# Substitutions in a minibinder against dynein light chain

The target was dynein light chain from Petrosaviidae, possibly a single domain of it: MGTKGSQRLAVDGQRRRRSVSGTTIGAKQAAALLHVKVIAAEMAEFMQVHAFRSARRACAQQGDRFSTKQVASEIKKEFDKTYGPTWHCIVGTSFGSFVTHSRGCFLYFTMDNILIMLFMTRSHELLTS

The starting design was a 92-residue minibinder: SRLILTIRPPEDPEEHRTFVFNDEDGKFVVISLIDGKVEIIASEDVELEAEVEEVENEDGGIDIVVRVDASMDFQPFPFNIDDEPQVEIEIQ

Computed backbone of the complex, before any changes:
Amino acid sequence: MGTKGSQRLAVDGQRRRRSVSGTTIGAKQAAALLHVKVIAAEMAEFMQVHAFRSARRACAQQGDRFSTKQVASEIKKEFDKTYGPTWHCIVGTSFGSFVTHSRGCFLYFTMDNILIMLFMTRSHELLTS
Amino acid sequence: SRLILTIRPPEDPEEHRTFVFNDEDGKFVVISLIDGKVEIIASEDVELEAEVEEVENEDGGIDIVVRVDASMDFQPFPFNIDDEPQVEIEIQ
């Protein structure tokens, strides 16, 4: 029995990254500051940080009637505007899913007690109602 | 629990498929098909074994079969963004 830790069964190519420490705020630091836990990410760190900030802003804009649908819509609109269509965002308190998404364009995280899945497709038939 | 996924890879090489499974205890397993290869990420409290097999499909292409035994309950989820004749999911 080996030591428990991160479990990865297959990795295509090992990436070694030199982190610039000090003045650069990465996704891990931003997640901590914004009370985000990243469950899975295939997304550049600057985009992850953008998503966390967009999610916080969308939630803060909710008044007395909190709407997960409205939060998802605002995050999607921000990402479509910044990175181009077509982004999809699902917000809820518990869900499973499978998606086909563009490489580098998938993020699944929790913020407070809600789950947020954000991903991009090249096809409109991947949209659900 | 056992999970069997039969996945037809996306025709577009710029597309990946990702499967997310949670349970009520906060355990998770995330299975991604990336460039024809399977990556599996699980929370630290999940014991897991997995096998991956390539099989020829009826169209002469390759399907990826992923079999996972893990110390969590795999539950079917209520929606499928990707309405997929190209993905089969079996949970035991």
């Amino acid at each position: 029995m080996g030591t428990k830790g991160s479990q990865r069964l297959a990795v295509d190519g090992q990436r070694r990254r030199r982190s610039v420490s000090g003045t650069t705020i990465g996704a891990k630091q931003a997640a901590a500051l914004l009370h985000v836990k990243v469950i899975a990410a295939e997304m550049a760190e600057f985009m992850q940080v953008h998503a966390f900030r967009s999610a916080r802003r969308a939630c803060a804009q909710q008044g007395d009637r909190f709407s997960t649908k409205q939060v998802a819509s605002e995050i999607k609109k921000e990402f479509d505007k910044t990175y181009g269509p077509t982004w999809h965002c699902i917000v809820g308190t518990s869900f499973g899913s499978f998606v086909t998404h563009s490489r580098g364009c998938f993020l699944y995280f929790t913020m407070d007690n809600i789950l947020i899945m954000l991903f991009m497709t090249r096809s409109h038939e991947l949209l659900t109602s | 629990s056992r999970l069997i996924l039969t996945i037809r890879p996306p025709e577009d090489p710029e597309e990946h498929r990702t499967f997310v499974f949670n349970d009520e205890d906060g355990k998770f397993v995330v299975i991604s098909l990336i460039d024809g290869k399977v990556e599996i990420i699980a929370s630290e409290d999940v014991e897991l074994e997995a096998e991956v097999e390539e099989v020829e499909n009826e169209d002469g292409g390759i399907d990826i079969v992923v079999r996972v035994d893990a110390s969590m309950d795999f539950q079917p989820f209520p929606f499928n963004i990707d309405d997929e004749p190209q993905v089969e999911i079996e949970i035991q």

The site centred on the target strand that runs from F95 to S102. Strand 2 of the binder paired with it through the backbone, with binder H16, T18 and V20 bonding to target H101, V99 and S97, respectively. Binder side chains met target F98 and T100 on one face of this pairing, and target E42, F106, Y108 and M117 on the other. Acidic binder loops engaged target R103 and R122, while the loop bearing binder F77 and F79 lay near target S97.

All changes in binding were estimated by a computational model from predicted structures; nothing was measured. Each variant was built on the best design so far, the incumbent, and compared with it. Every substitution was made in the binder.

## 1. V20P

The substitution V20P reduced predicted binding. In strand 2, valine had formed a backbone hydrogen bond with target S97 and rested against target Y108 and M117. With proline, the binder could not be placed reliably. Proline lacks an amide hydrogen and fits poorly in strands, so it probably disrupted the pairing. The starting design remained the incumbent.

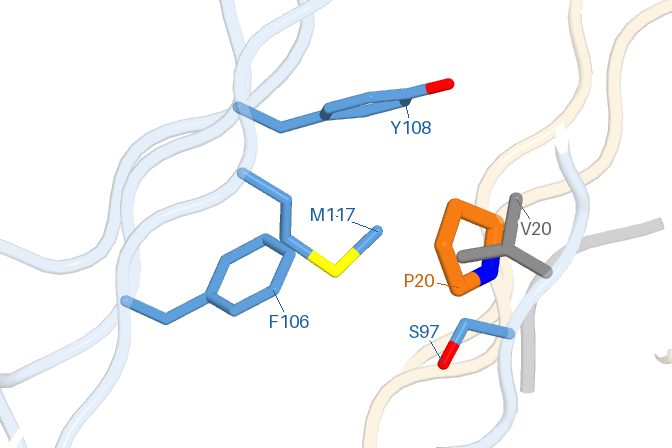
V20P beside target S97, F106, Y108 and M117, with the old side chain gray, the new one orange and target residues blue. Here and below, any dashes link polar atoms that lie close in one sampled model; some don't hold up in repeat predictions, and the text doesn't count them.

## 2. F19M and F21L

Together, F19M and F21L improved predicted binding. Both lie in strand 2. Methionine preserved the contact with target F98, while leucine grazed target F95 and G96, where phenylalanine had found no stable partner. The binder shifted, and its E84 left target F98. Less bulky side chains may have let the strand settle better, although neither substitution was tested alone. Both were carried forward.

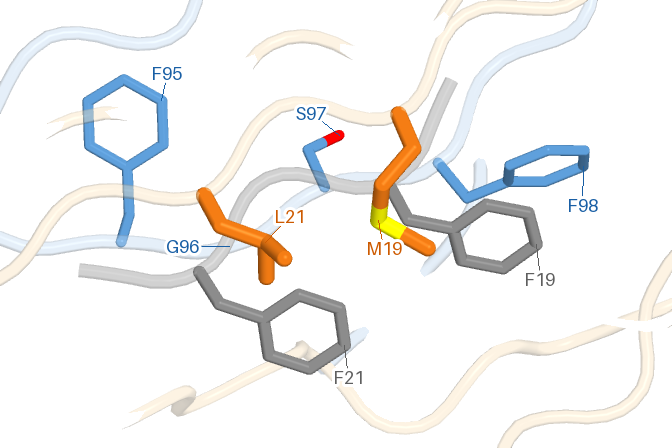
F19M and F21L along target F95, G96, S97 and F98.

## 3. E49S

With E49S, predicted binding was essentially unchanged. Neither glutamate nor serine at this strand 5 position held a lasting contact with the target. The pose moved and binder N22 lost its contact with target S94, at no evident cost. The substitution was not retained.

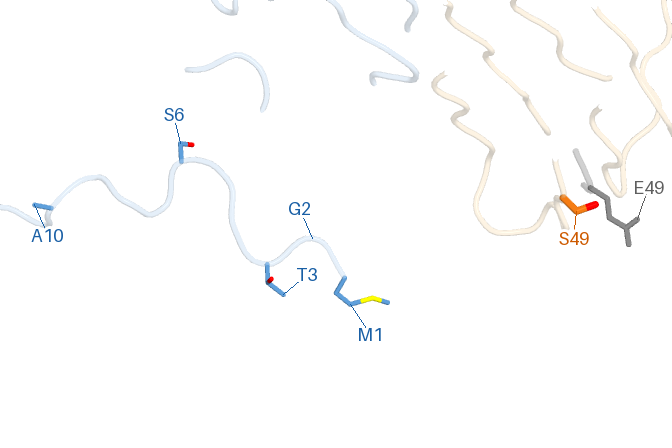
E49S with target M1, G2, T3, S6 and A10.

## 4. F28E and S32Y

The variant carrying F28E and S32Y was predicted to bind far worse and was discarded. In strand 3, binder F28 had lain against target I39, whereas S32 had no regular target partner. No reliable pose emerged for the variant. Placing a charge at a hydrophobic contact is a plausible cause, but the bulky tyrosine may also have disturbed the binder's sheet.

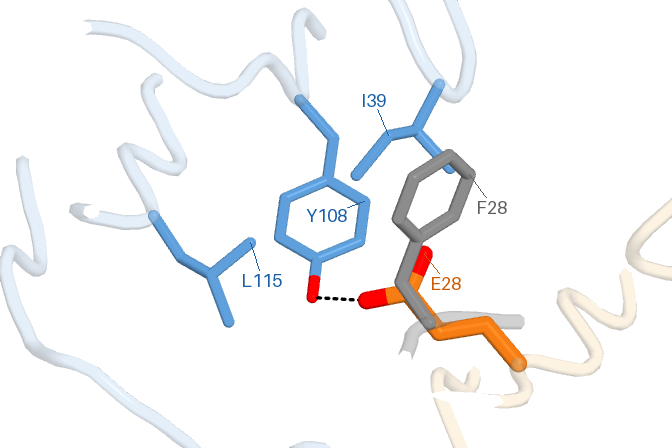
F28E near target I39, Y108 and L115.

## 5. E49K and F77Y

Combining E49K with F77Y left predicted binding about the same, and the incumbent stood. Binder position 49 still did not engage the target. In the loop, F77 had leaned on target F95 and G96, while tyrosine only brushed G96 in a shifted pose. That aromatic contact therefore appeared to contribute little.

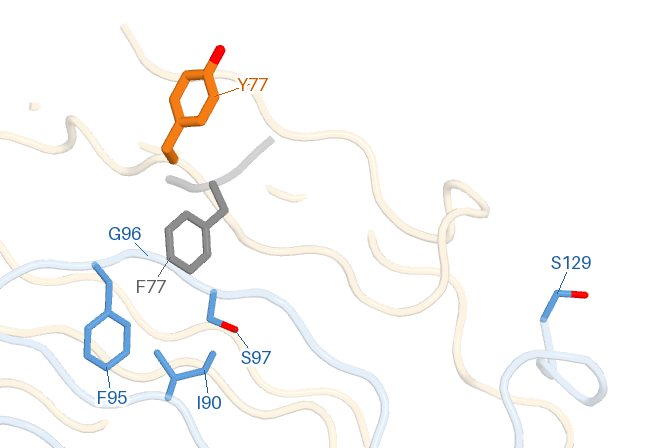
F77Y with target I90, F95, G96 and S97.

## 6. E49W

E49W was inferior by the score and was rejected. The pose changed, but tryptophan, like glutamate, made no persistent target contact. The contacts did not explain the loss, particularly as serine had been tolerated here, as had lysine in a paired variant.

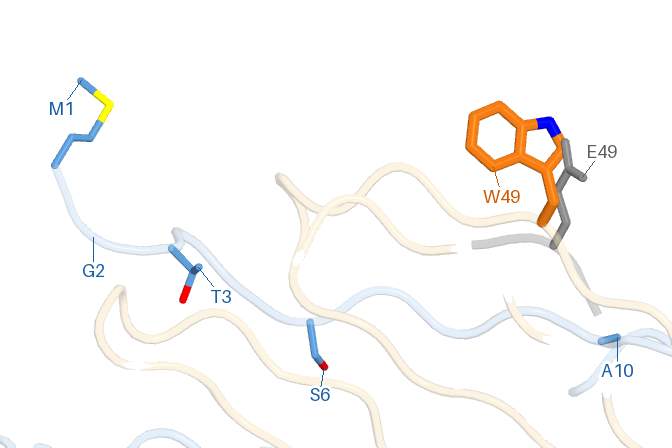
E49W with target M1, G2, T3, S6 and A10.

## 7. R17Q

Predicted binding improved with R17Q, and this variant became the incumbent. Glutamine in strand 2 did what arginine had done, lying against target F98 and T100 and hydrogen bonding to the latter. The binder moved, and its H16 ceased to pack against target H101. Removing a positive charge in the vicinity of target R103 may have helped, but no new contact accounted for the gain.

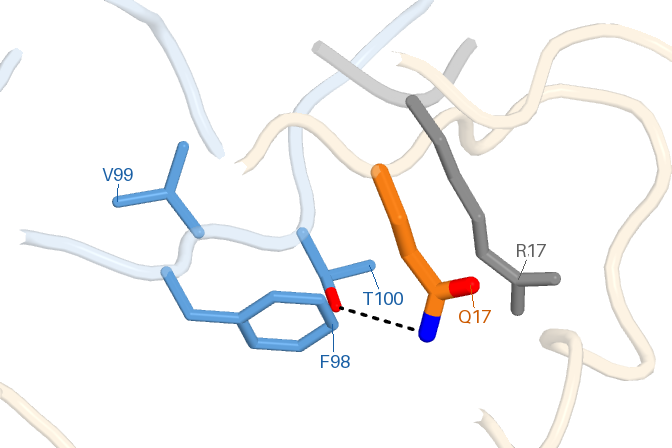
R17Q opposite target F98, V99 and T100.

## 8. E24S

The E24S variant was level with the incumbent by the score and was not adopted. This loop glutamate had only skimmed target S94, and serine made no consistent contact. Such a marginal interaction seemed dispensable.

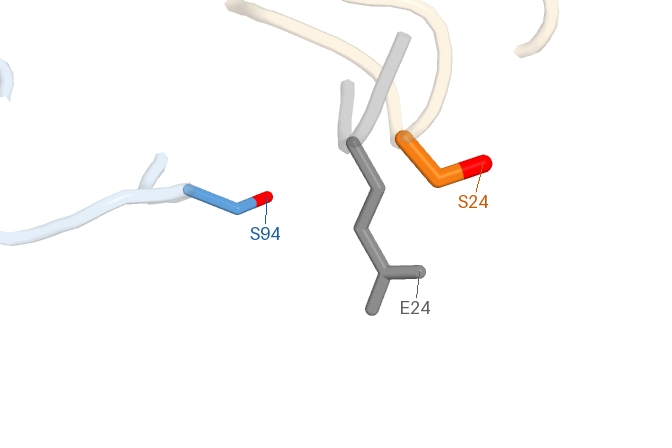
E24S beside target S94.

## 9. F77W

F77W made no appreciable difference to predicted binding. The larger ring gave up phenylalanine's packing against target F95 and G96 for glancing contacts with target G96 and S97. As with tyrosine, added aromatic bulk found no closer fit from this loop position, and phenylalanine was kept.

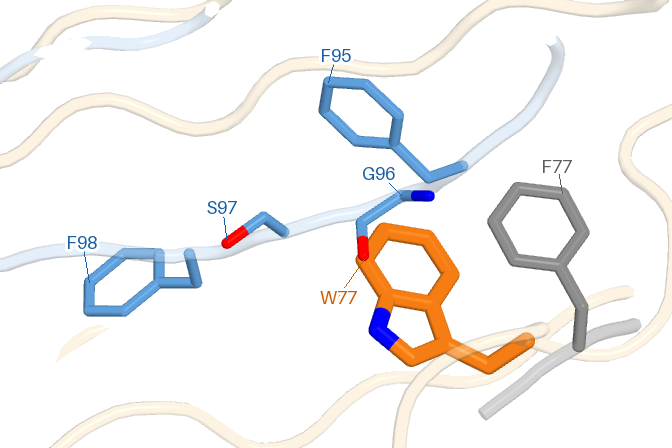
F77W alongside target F95, G96, S97 and F98.

## 10. K27D and D82V

The pair K27D and D82V was superior by the score, and both entered the incumbent. Binder position 27, in strand 3, had no stable target contact before or after. Loop residue D82 had also lacked one, but valine packed against target V99 and F119 and formed a backbone hydrogen bond with target F98.

The surrounding loop engaged as well. Binder P78 and N80 gained backbone bonds to target G96 and F98, respectively, and binder D83 met target T100. Meanwhile, binder N22 parted from target S94, and binder F77 from target G96. Exchanging a carboxylate for a hydrophobic, strand-favoring residue plausibly drew the loop onto the target, although a contribution from K27D could not be excluded.

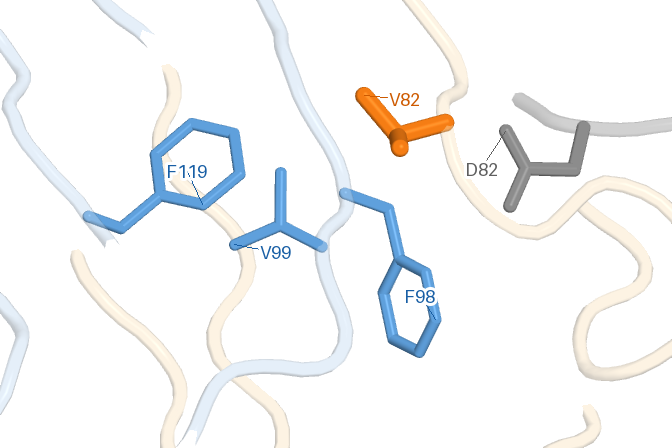
D82V with target F98, V99 and F119, the old binder superimposed on the new pose.

## 11. E14Y and Q86V

Introducing E14Y with Q86V reduced predicted binding, so neither was kept. Tyrosine maintained the backbone bond and packing with target R103 but could not replace glutamate's salt bridge. In another loop, valine forfeited the hydrogen bond from Q86 to target T100. Binder D83 also left target T100, while binder N22 regained target S94. Either lost polar interaction could have caused the decline.

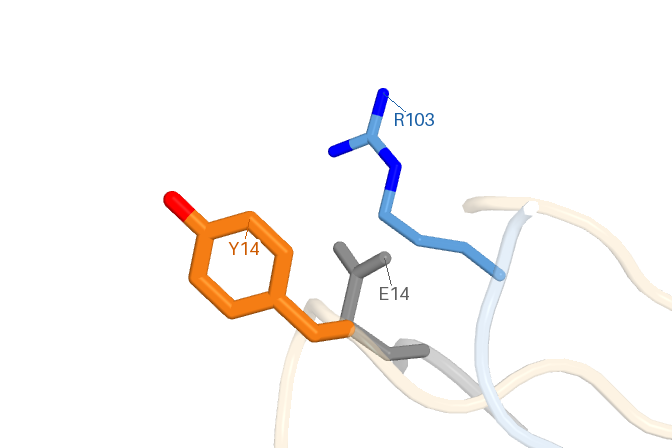
E14Y beside target R103.

## 12. A42T and E44R

A variant with A42T and E44R was predicted to bind worse and was set aside. Neither binder position, in strand 4 and the following loop, held a target contact before or after. Elsewhere, binder F77 recovered target G96 and binder D83 lost target T100. These indirect changes offered no clear explanation.

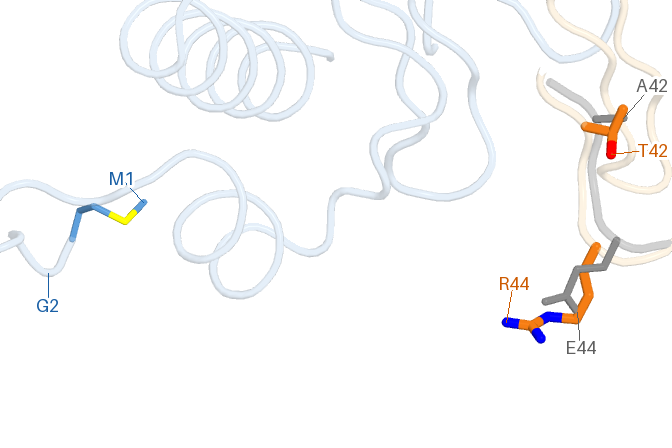
A42T and E44R with target M1 and G2.

## 13. N22H

N22H improved predicted binding and was carried forward. In strand 2, histidine preserved asparagine's backbone pairing with target F95, its hydrogen bond to target Y108 and its contact with target L115. It gave up the other interactions with target F95 and packed against Y108 instead.

An imidazole ring can both hydrogen bond and present a flat surface to tyrosine, which may explain the gain. Binder F77 also regained target G96, although binder V30 left target Y108, and binder P78 and N80 lost backbone bonds to target G96.

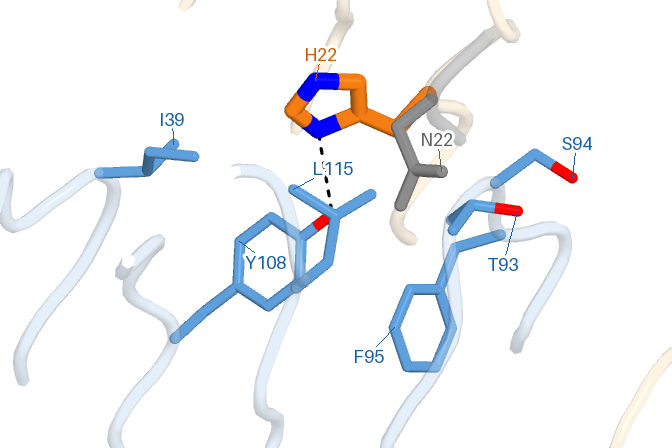
N22H among target I39, S94, F95, Y108 and L115.

## 14. E15K and V20M

With E15K and V20M, predicted binding was greatly reduced, and the incumbent stayed. Lysine lay against target T100 as glutamate had. Methionine kept valine's interactions and also reached target F95 and F106, while binder V30 returned to target Y108.

More contact thus did not mean better predicted binding. Methionine may have crowded the hydrophobic patch, or the charge reversal may have been unfavorable near target R103; these two strand 2 effects could not be separated.

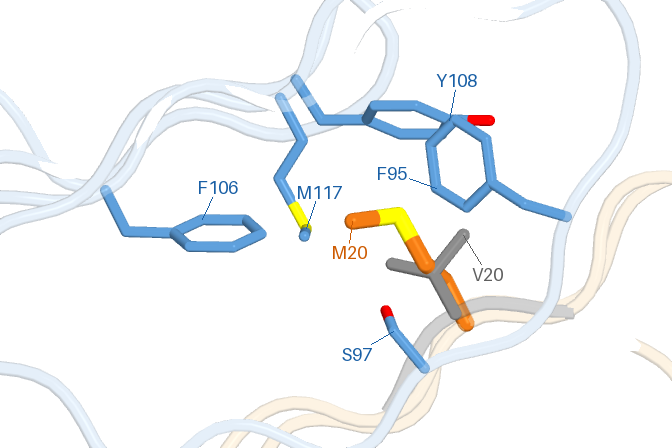
V20M among target F95, S97, F106, Y108 and M117, with the old binder overlaid on the new pose.

## 15. Q17G and M19L

Q17G with M19L proved inferior by the score, and both were dropped. Glutamine had rested on target F98 and T100, whereas glycine made only faint contact with target F98 through H101. Leucine still met target F98.

Binder H16, V20 and V82 gained interactions, while binder F79 and N80 lost packing against target G96 and I90, respectively. Glycine's missing side chain and flexibility probably weakened strand 2, though leucine may have shared responsibility.

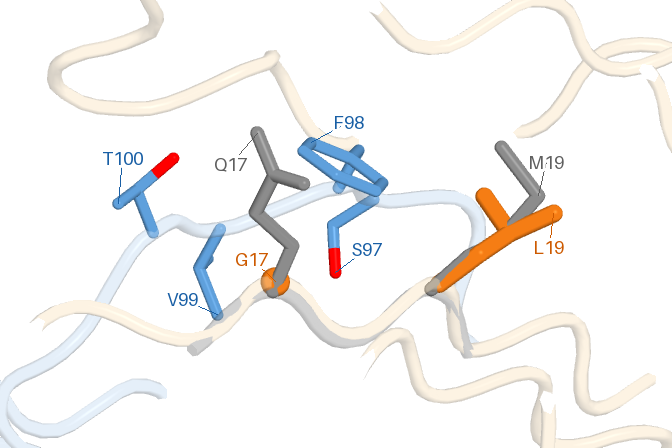
Q17G and M19L along target S97 to T100, with the old binder aligned to the new pose.

## 16. E14D

Predicted binding was effectively unaltered by E14D, which was not taken forward. The shorter aspartate lost packing against target R103 but preserved the salt bridge and backbone bond, suggesting that charge mattered more than length. Binder E39 gained a salt bridge to target R8 and binder I40 a backbone bond to target L9, while binder N80 left target I90, with no net benefit.

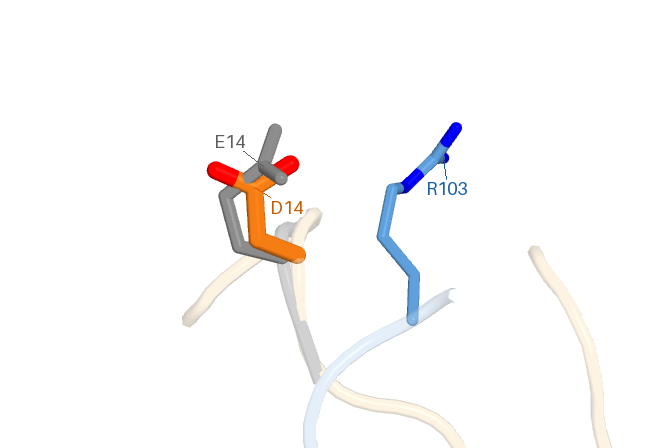
E14D beside target R103, with the old binder superimposed on the new pose.

## 17. V20S

The V20S variant was predicted to bind worse, and valine was retained. Serine kept the backbone bond to target S97 but lost the packing against target Y108 and M117. New contacts from binder H22, V30 and P78 did not compensate. Because the pairing survived, this single substitution suggested that valine's nonpolar side chain mattered in its own right.

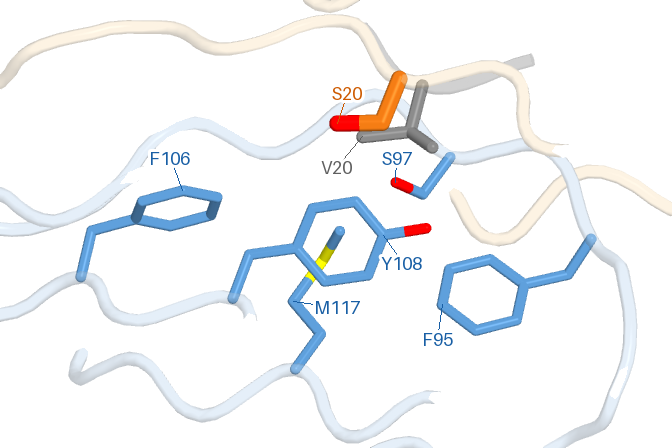
V20S among target F95, S97, F106, Y108 and M117.

## 18. L21I

L21I left predicted binding about where it had been, so leucine stayed. Leucine had lightly touched target F95 and G96, and isoleucine grazed only F95. This strand 2 side chain seemed too peripheral for its branching to matter.

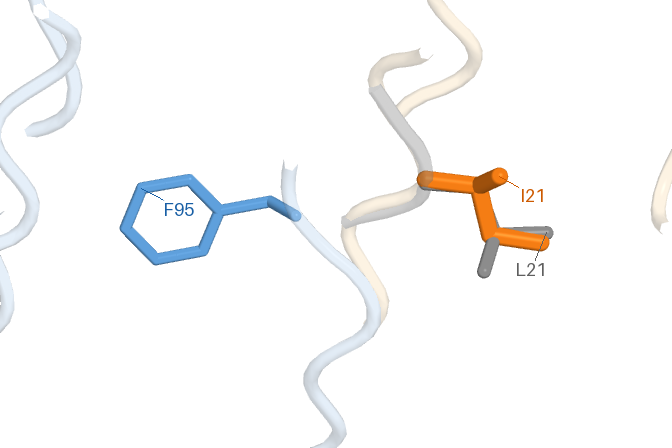
L21I beside target F95, with the old binder overlaid on the new pose.

## 19. P10T and I41V

The combination of P10T and I41V was comparable to the incumbent by the score and did not replace it. Threonine, like the loop proline, only brushed target T100. In strand 4, valine exchanged isoleucine's slight contacts with target I39 and A40 for packing against target R8. Binder E39 and I40 also engaged target R8 and L9, respectively. As in variant 16, contact with the target's amino-terminal segment brought no evident advantage.

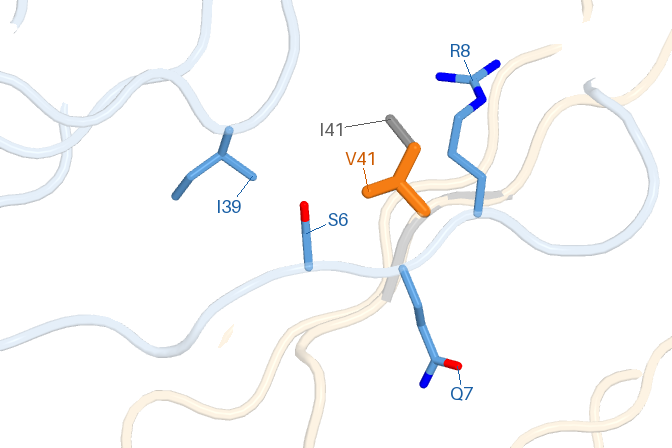
I41V with target S6, Q7, R8 and I39, the old binder aligned to the new pose.

## The final design and the preferences of the target

The best design overall was variant 13, which carried R17Q, F19M, F21L, N22H, K27D and D82V: SRLILTIRPPEDPEEHQTMVLHDEDGDFVVISLIDGKVEIIASEDVELEAEVEEVENEDGGIDIVVRVDASMDFQPFPFNIVDEPQVEIEIQ

It was predicted to bind far better than the starting design, and its interface was modelled with confidence.

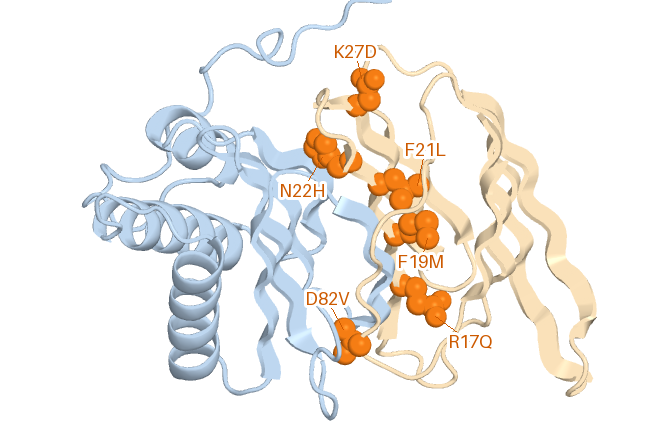
The final complex, with the target pale blue, the binder pale orange and side chains that differ from the start shown as orange spheres.

The predictions favored a binder strand paired through its backbone with target F95 to R103, using binder positions 14, 16, 18, 20 and 22. Position 20 was best served by compact, hydrophobic valine against target Y108 and M117, and position 22 by histidine, which both bonded to and packed against target Y108. Either acidic residue at position 14 suited target R103. Binder H16 and T18 supplied hydrogen bonds to target E42 and H101 but were never varied.

On the opposite face, the predictions preferred glutamine to arginine at position 17, over target F98 and T100. Support for the flanking hydrophobic residues came only from paired substitutions: binder M19 on target F98, binder F28 on target I39, and binder V82 on target F119.

The predictions disfavored proline or serine at position 20 and, for unexplained reasons, tryptophan at position 49. They also disfavored the pair A42T and E44R, as well as pairs that enlarged position 20, put glycine at 17, placed a charge at 28 or removed the acid at 14. Larger rings at position 77 and added contacts with the target's amino terminus offered no predicted gain.